A binder for this bacterial helix-turn-helix transcriptional regulator faces a mixed surface. Greasy side chains from several helices lie beside a loop with exposed backbone, and arginines and glutamates border them. The problem is to cover the nonpolar part while leaving each polar group a partner or access to water.

Target sequence: MDAFEKVLGRVIAQRRKTVGMSQEAVAFRCKLHPTYISQLERGLKSPTIRVLRLIAEALDTSASELLMAAESEGANRPVDE

Starting minibinder, 72 residues: SFLSENLSDEELAEKFEEMLADEPPRPAYEGITISQLLAAVKAYLARNGLDPDKGALERAEDFFDRYEEANQ

In silico complex, binder last:
């Protein structure tokens, strides 16, 4: 199983792509650096409570929804569509 | 920070119990990483004789729900 940081980063990346935003656009909305968004999505860093809430708002969702998605990541995630 | 990196499992469990007792959650908790939060939840579950890998994310989700409710 992947480390939690990688699972959460993958969930964030998936949501970002679903809403059609670039990493740069998310960073701008959150007043964060684009490199930091990239690091989060690759699982190199764990976000703080504050940062996760800012990212969720930018992605039109909630921190709870992102964590719920991370919890279900390995249970029954479709591989292809 | 509230959840320092040198805390024992018992200390982490005690800190999470303190976090649960706060209503609403303190603004100071905003600097805690999600990884630190999950470690504290897992320590709390283990201290109470529960499987630390079962429900840790659910309890973190419940904490976030309380936090977001308090900020509405």
């Amino acid at each position: 199983m992947d480390a939690f940081e990688k699972v959460l980063g993958r969930v964030i990346a998936q949501r970002r792509k679903t809403v059609g935003m670039s990493q740069e656009a998310v960073a701008f909305r959150c007043k964060l650096h684009p490199t930091y968004i990239s690091q989060l999505e690759r699982g190199l860093k764990s976000p703080t409570i504050r940062v996760l809430r800012l990212i969720a708002e930018a992605l039109d969702t909630s921190a709870s929804e992102l964590l719920m998605a991370a919890e279900s990541e390995g249970a029954n995630r479709p591989v292809d569509e | 920070s509230f959840l320092s990196e040198n805390l024992s499992d018992e200390e982490l469990a005690e800190k999470f119990e303190e976090m649960l007792a706060d209503e609403p959650p303190r603004p100071a908790y905003e600097g805690i990483t999600i990884s630190q939060l999950l470690a504290a939840v897992k320590a709390y579950l283990a201290r109470n004789g529960l499987d630390p890998d079962k429900g840790a994310l659910e309890r973190a989700e419940d904490f976030f729900d309380r936090y977001e409710e308090a900020n509405q």

All structures and outcomes here are computed, with no binding measurement behind them. Each candidate makes one or more swaps in the baseline, the best design so far, which at first is the starting binder.

Does p.Ile34Pro improve binding, or is it a liability?

Prediction: It is a severe liability. The binder's Ile34, in helix 3, nestles among target Phe4, Pro47, Ile49 and Leu52 and shares a backbone hydrogen bond with Pro47. The proline variant yields no reliable bound structure. Proline lacks an amide hydrogen, so it plausibly forfeits that bond along with much of the packing.

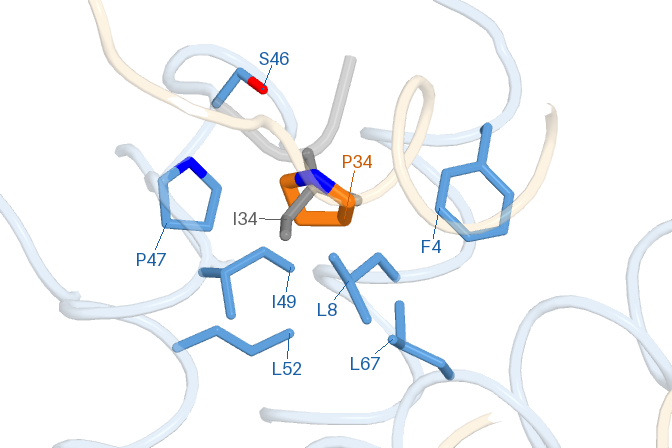
The p.Ile34Pro swap, old side chain gray and new one orange, with target residues including Phe4, Pro47, Ile49 and Leu52 in blue. Each close-up shows one of several predicted models, with close polar atoms joined by dashes; some don't hold up in repeat predictions, and the text doesn't count them.

Would p.Glu30Gly hurt binding to the target?

Prediction: No, it helps, and this candidate becomes the baseline. Glu30, in binder helix 2, leans on target Arg50 and forms a salt bridge with Arg53. Glycine keeps only the backbone hydrogen bond to Arg50, and binder Tyr67 also leaves Arg53. Lost contacts do not explain a gain, but perhaps the backbone settles more easily here without a side chain.

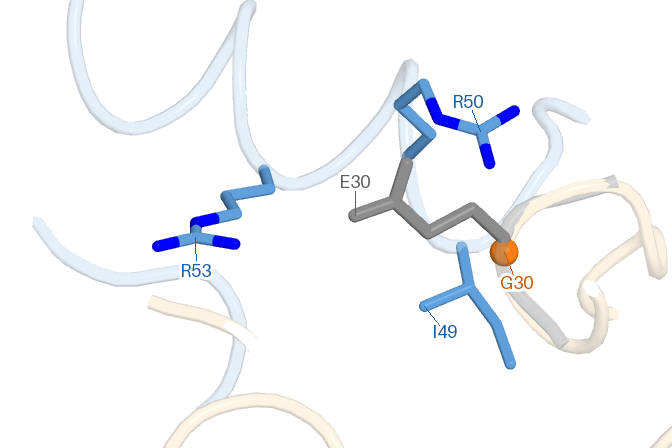
The p.Glu30Gly swap beside target Ile49, Arg50 and Arg53.

Does p.Gly31Asp + p.Leu57Val hurt or help binding?

Prediction: It helps, and both swaps carry forward. In helix 2, Gly31 only grazes target Thr48 and Arg50, whereas aspartate pairs its negative charge with Arg50. In helix 4, Val57 retains leucine's contacts with target Phe4 and Glu71 and adds Leu67. Elsewhere, binder Phe63 gains target Ile49, while binder Ile34 loses Phe4. Because the swaps arrive together, this comparison cannot divide the credit.

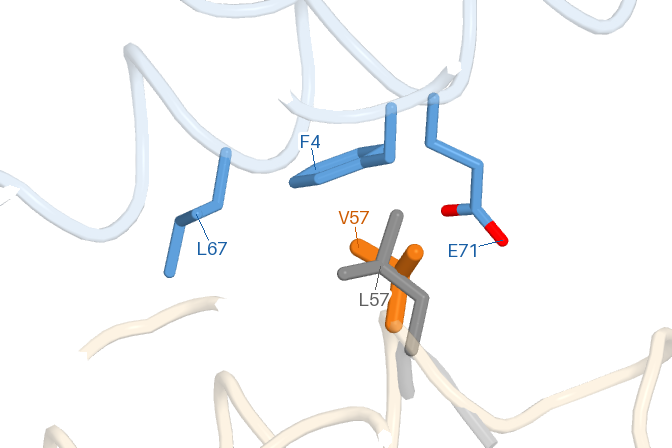
The p.Leu57Val swap with target Phe4, Leu67 and Glu71.

Does p.Gly30Asp disrupt the binder's association with the target?

Prediction: Yes, badly, so glycine stays. Aspartate preserves the backbone bond to target Arg50 and rests against that residue, but binder Pro27 loses its own backbone hydrogen bond to Arg50. An acid beside arginines looks attractive, yet a side chain here may disturb the neighboring geometry.

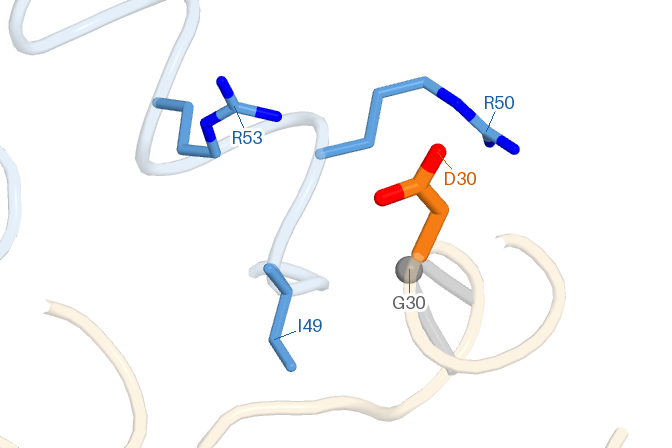
The p.Gly30Asp swap near target Ile49, Arg50 and Arg53.

Does p.Ile34Gly push affinity up or down?

Prediction: Down, a long way. Glycine maintains the backbone bond with target Pro47 but gives up isoleucine's packing against Pro47, Ile49 and Leu52. That bond alone appears insufficient without a side chain to fill the nonpolar hollow. The baseline keeps Ile34.

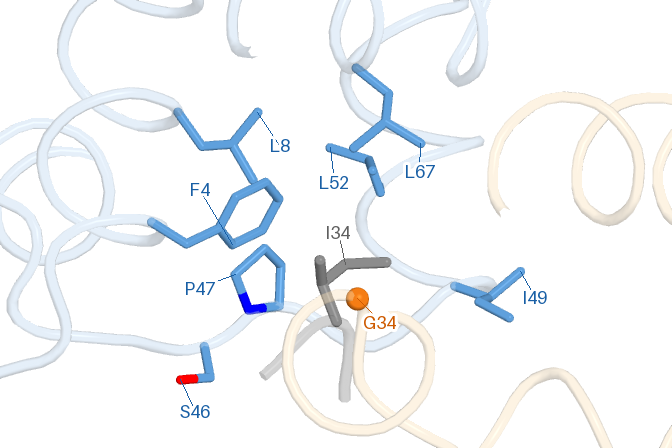
The p.Ile34Gly swap amid target Phe4, Pro47, Ile49 and Leu52.

What does p.Ile32His do to affinity for the target?

Prediction: It lowers it sharply, and the swap is dropped. Either residue in this binder loop makes a backbone hydrogen bond with target Ile49. The losses occur elsewhere, as binder Phe63 parts from Ile49 and binder Ser35 from target Glu5. The polar ring may support the loop's shape less well than a branched aliphatic side chain does.

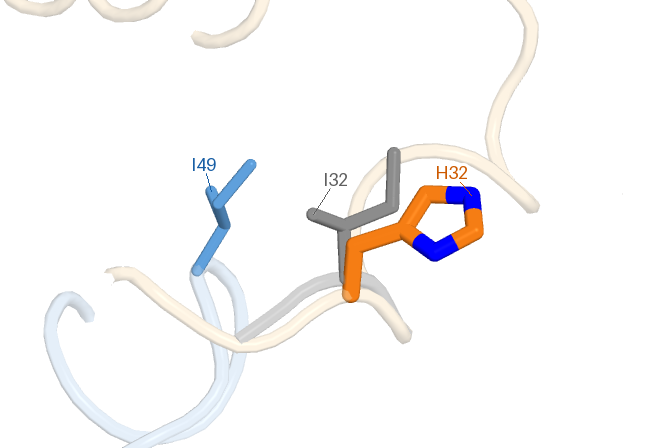
The p.Ile32His swap next to target Ile49.

Is p.Pro27Trp an improvement or a liability?

Prediction: Neither; it is about neutral, and proline remains. Tryptophan at this helix 2 position keeps the backbone hydrogen bond to target Arg50 and lies against the arginine, which also gains a hydrogen bond from binder Tyr67. Added contacts do not necessarily bring a net benefit.

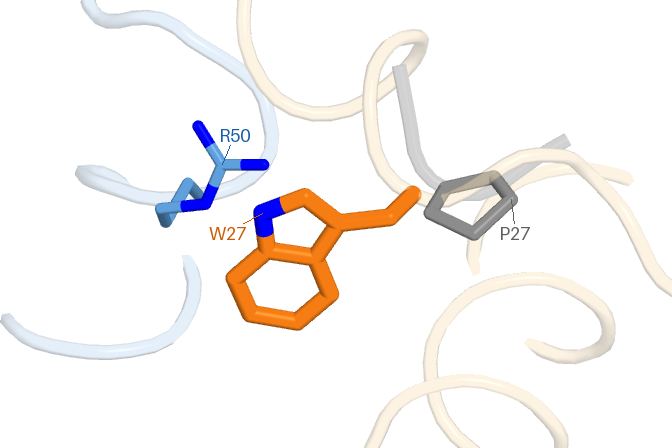
The p.Pro27Trp swap alongside target Arg50.

Would binding suffer with p.Ile32Val?

Prediction: No, it is essentially unchanged, and the baseline stands. The loop's backbone bond to target Ile49 persists, as do the surrounding contacts. Valine, like isoleucine, is nonpolar and branches at its beta carbon, which suggests that this character matters more than the extra carbon.

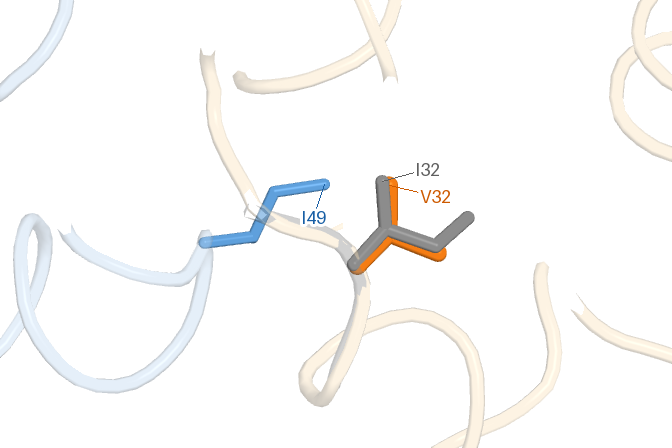
The p.Ile32Val swap with target Ile49.

Does p.Phe64Arg + p.Glu68Asp help binding or hurt it?

Prediction: It hurts greatly, and neither swap is kept. In binder helix 4, Phe64 covers target Ile49, Leu52, Arg53 and Ala63, while Glu68 rests on Arg53. Arg64 abandons that packing and puts a positive charge near Arg53, and the shorter Asp68 finds no lasting contact. Lost burial and repulsion are likely causes, though neither swap is tested alone.

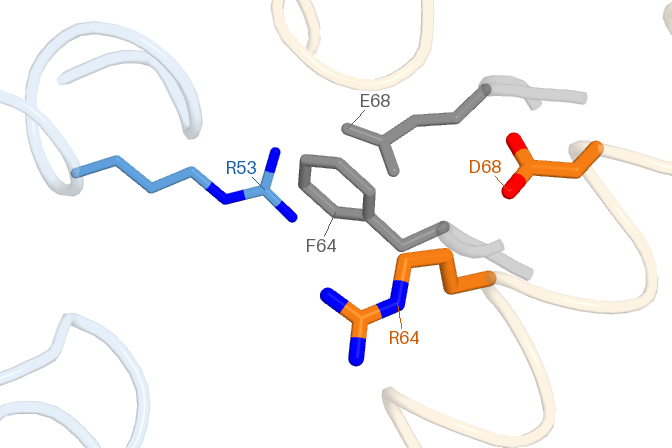
The p.Phe64Arg + p.Glu68Asp swaps near target Arg53, with the old binder overlaid on the new pose.

Is association disrupted by p.Gly30Trp?

Prediction: Yes, severely, so the baseline holds. Tryptophan keeps glycine's backbone bond to target Arg50, adds one to Ile49, and spreads over Ile49, Arg50 and Arg53. However, binder Pro27 loses its bond to Arg50, as it does with Asp30, and binder Phe64 slips off target Leu52. Bulk here seems to displace more useful interactions.

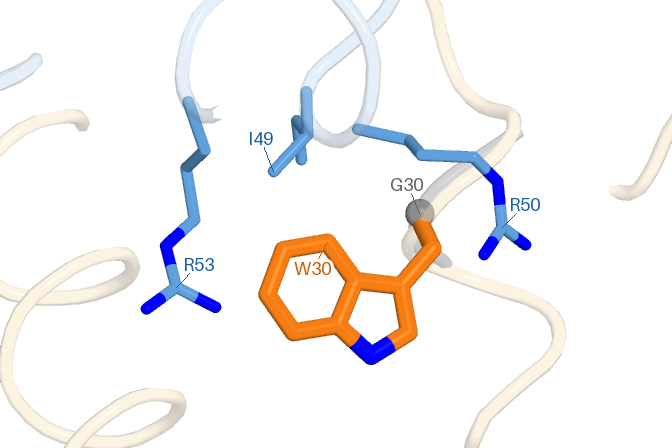
The p.Gly30Trp swap against target Ile49, Arg50 and Arg53.

Which way does p.Tyr67Trp move affinity?

Prediction: Up, giving a new baseline. In helix 4, Tyr67 touches target Ile49, while tryptophan reaches both Ile49 and Arg50. Binder Gly30 also gains a backbone bond with Ile49. The broader ring probably suits the combined surface of an isoleucine and an arginine's long side chain.

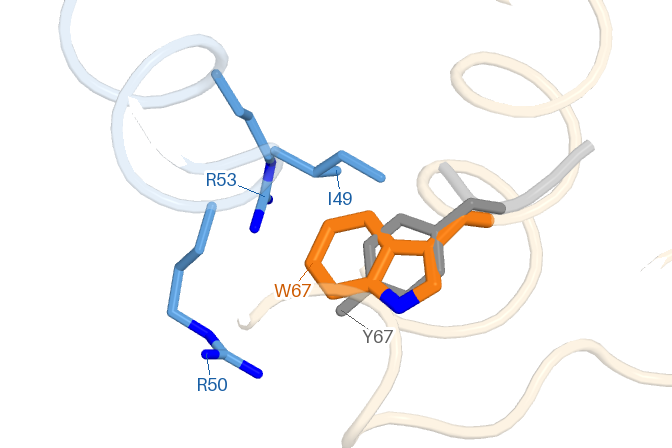
The p.Tyr67Trp swap beside target Ile49, Arg50 and Arg53.

What happens to affinity with p.Asp31Ile?

Prediction: It falls, so aspartate stays. The salt bridge to target Arg50 disappears, isoleucine merely brushes target Thr48, and binder Pro27 loses its bond to Arg50. This single swap suggests that Asp31 contributes in its own right, perhaps by holding the arginine in place.

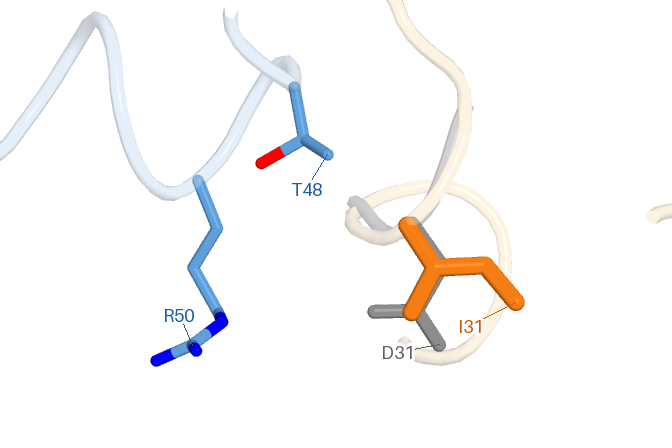
The p.Asp31Ile swap near target Thr48 and Arg50.

Does p.Phe64Leu improve binding, or does it carry a cost?

Prediction: Neither; it ranks about level, and Phe64 is retained. Of phenylalanine's contacts with target Ile49, Leu52, Arg53 and Ala63, leucine keeps only Ala63. The contacts do not explain why so little changes, although staying nonpolar may be enough here.

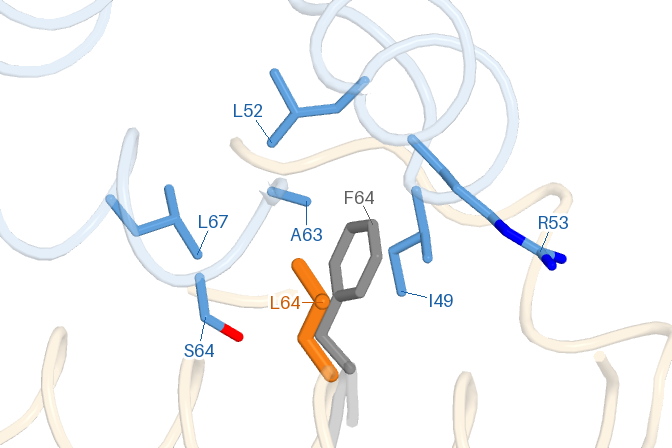
The p.Phe64Leu swap among target Ile49, Leu52, Arg53 and Ala63.

Would p.Asp65Arg weaken binding?

Prediction: No, it strengthens it, and the swap joins the baseline. Asp65, in helix 4, hydrogen bonds to target Ser64, which arginine scarcely reaches. Binder Glu61 now bonds to that serine, binder Glu58 meets target Met68, and binder Glu68 no longer sits close to the like-charged target Glu57. The benefit looks indirect, possibly from easing the negative charge of an acidic helix.

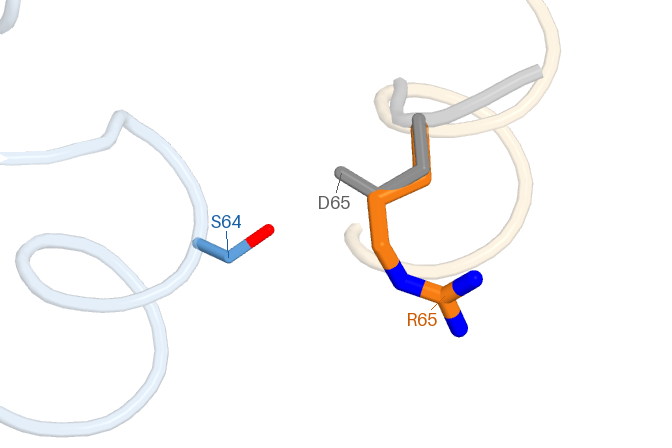
The p.Asp65Arg swap next to target Ser64.

Is binding hurt or helped by p.Ile34Tyr?

Prediction: Hurt, heavily, and isoleucine stays. Tyrosine preserves the backbone bonds to target Ser46 and Pro47 and the contact with Phe4, but trades packing against Pro47, Ile49 and Leu52 for Leu67. Its long, flat ring apparently cannot sit where the compact isoleucine does.

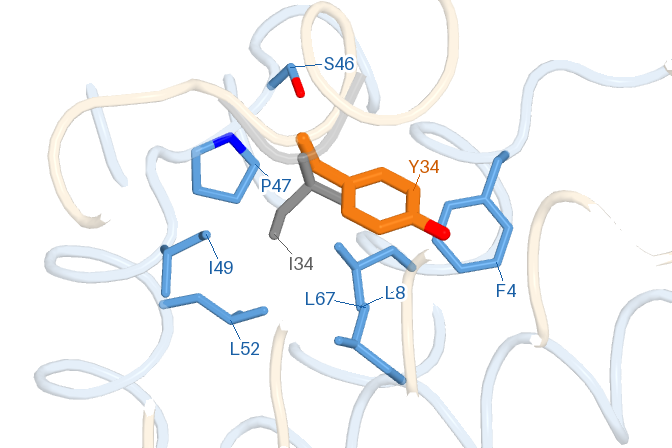
The p.Ile34Tyr swap with target Phe4, Pro47, Ile49, Leu52 and Leu67.

Does p.Trp67Tyr disrupt association?

Prediction: Yes, association weakens, so tryptophan remains. Tyrosine still touches target Ile49 but lets go of Arg50, and binder Glu58 leaves target Met68. The reversal supports the value of the larger ring, now with Arg65 present.

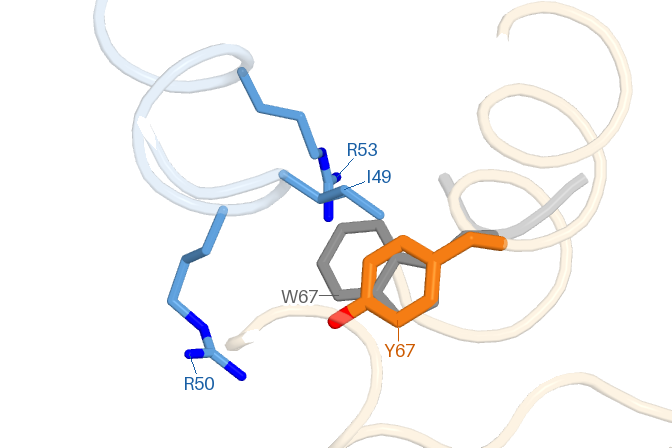
The p.Trp67Tyr swap near target Ile49, Arg50 and Arg53.

The best design overall is p.Glu30Gly + p.Gly31Asp + p.Leu57Val + p.Asp65Arg + p.Tyr67Trp. It is predicted to bind far better than the start, and its interface is modelled with confidence.

Final sequence: SFLSENLSDEELAEKFEEMLADEPPRPAYGDITISQLLAAVKAYLARNGLDPDKGAVERAEDFFRRWEEANQ

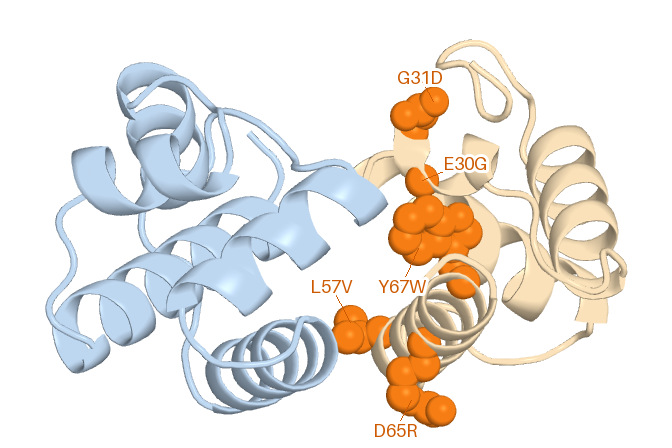
The whole final complex, target pale blue and binder pale orange, with side chains that differ from the start as orange spheres.

For this target, the predictions favor a binder anchored by isoleucine at position 34, fitted against target Phe4, Pro47, Ile49 and Leu52. Backbone hydrogen bonds from binder positions 30, 32 and 34 secure the target stretch from Pro47 to Arg50. That binder segment fares best with glycine at 30, aspartate at 31 to pair with target Arg50, and isoleucine or valine at 32, while position 27 accepts proline or tryptophan.

Along binder helix 4, the predictions favor a nonpolar phenylalanine or leucine at 64, arginine over aspartate at 65, and tryptophan at 67 to span target Ile49 and Arg50. Valine fits at 57, though its separate effect is unknown. The swaps to avoid are proline, glycine or tyrosine at 34, a side chain at 30, isoleucine at 31, histidine at 32, and arginine at 64 combined with aspartate at 68.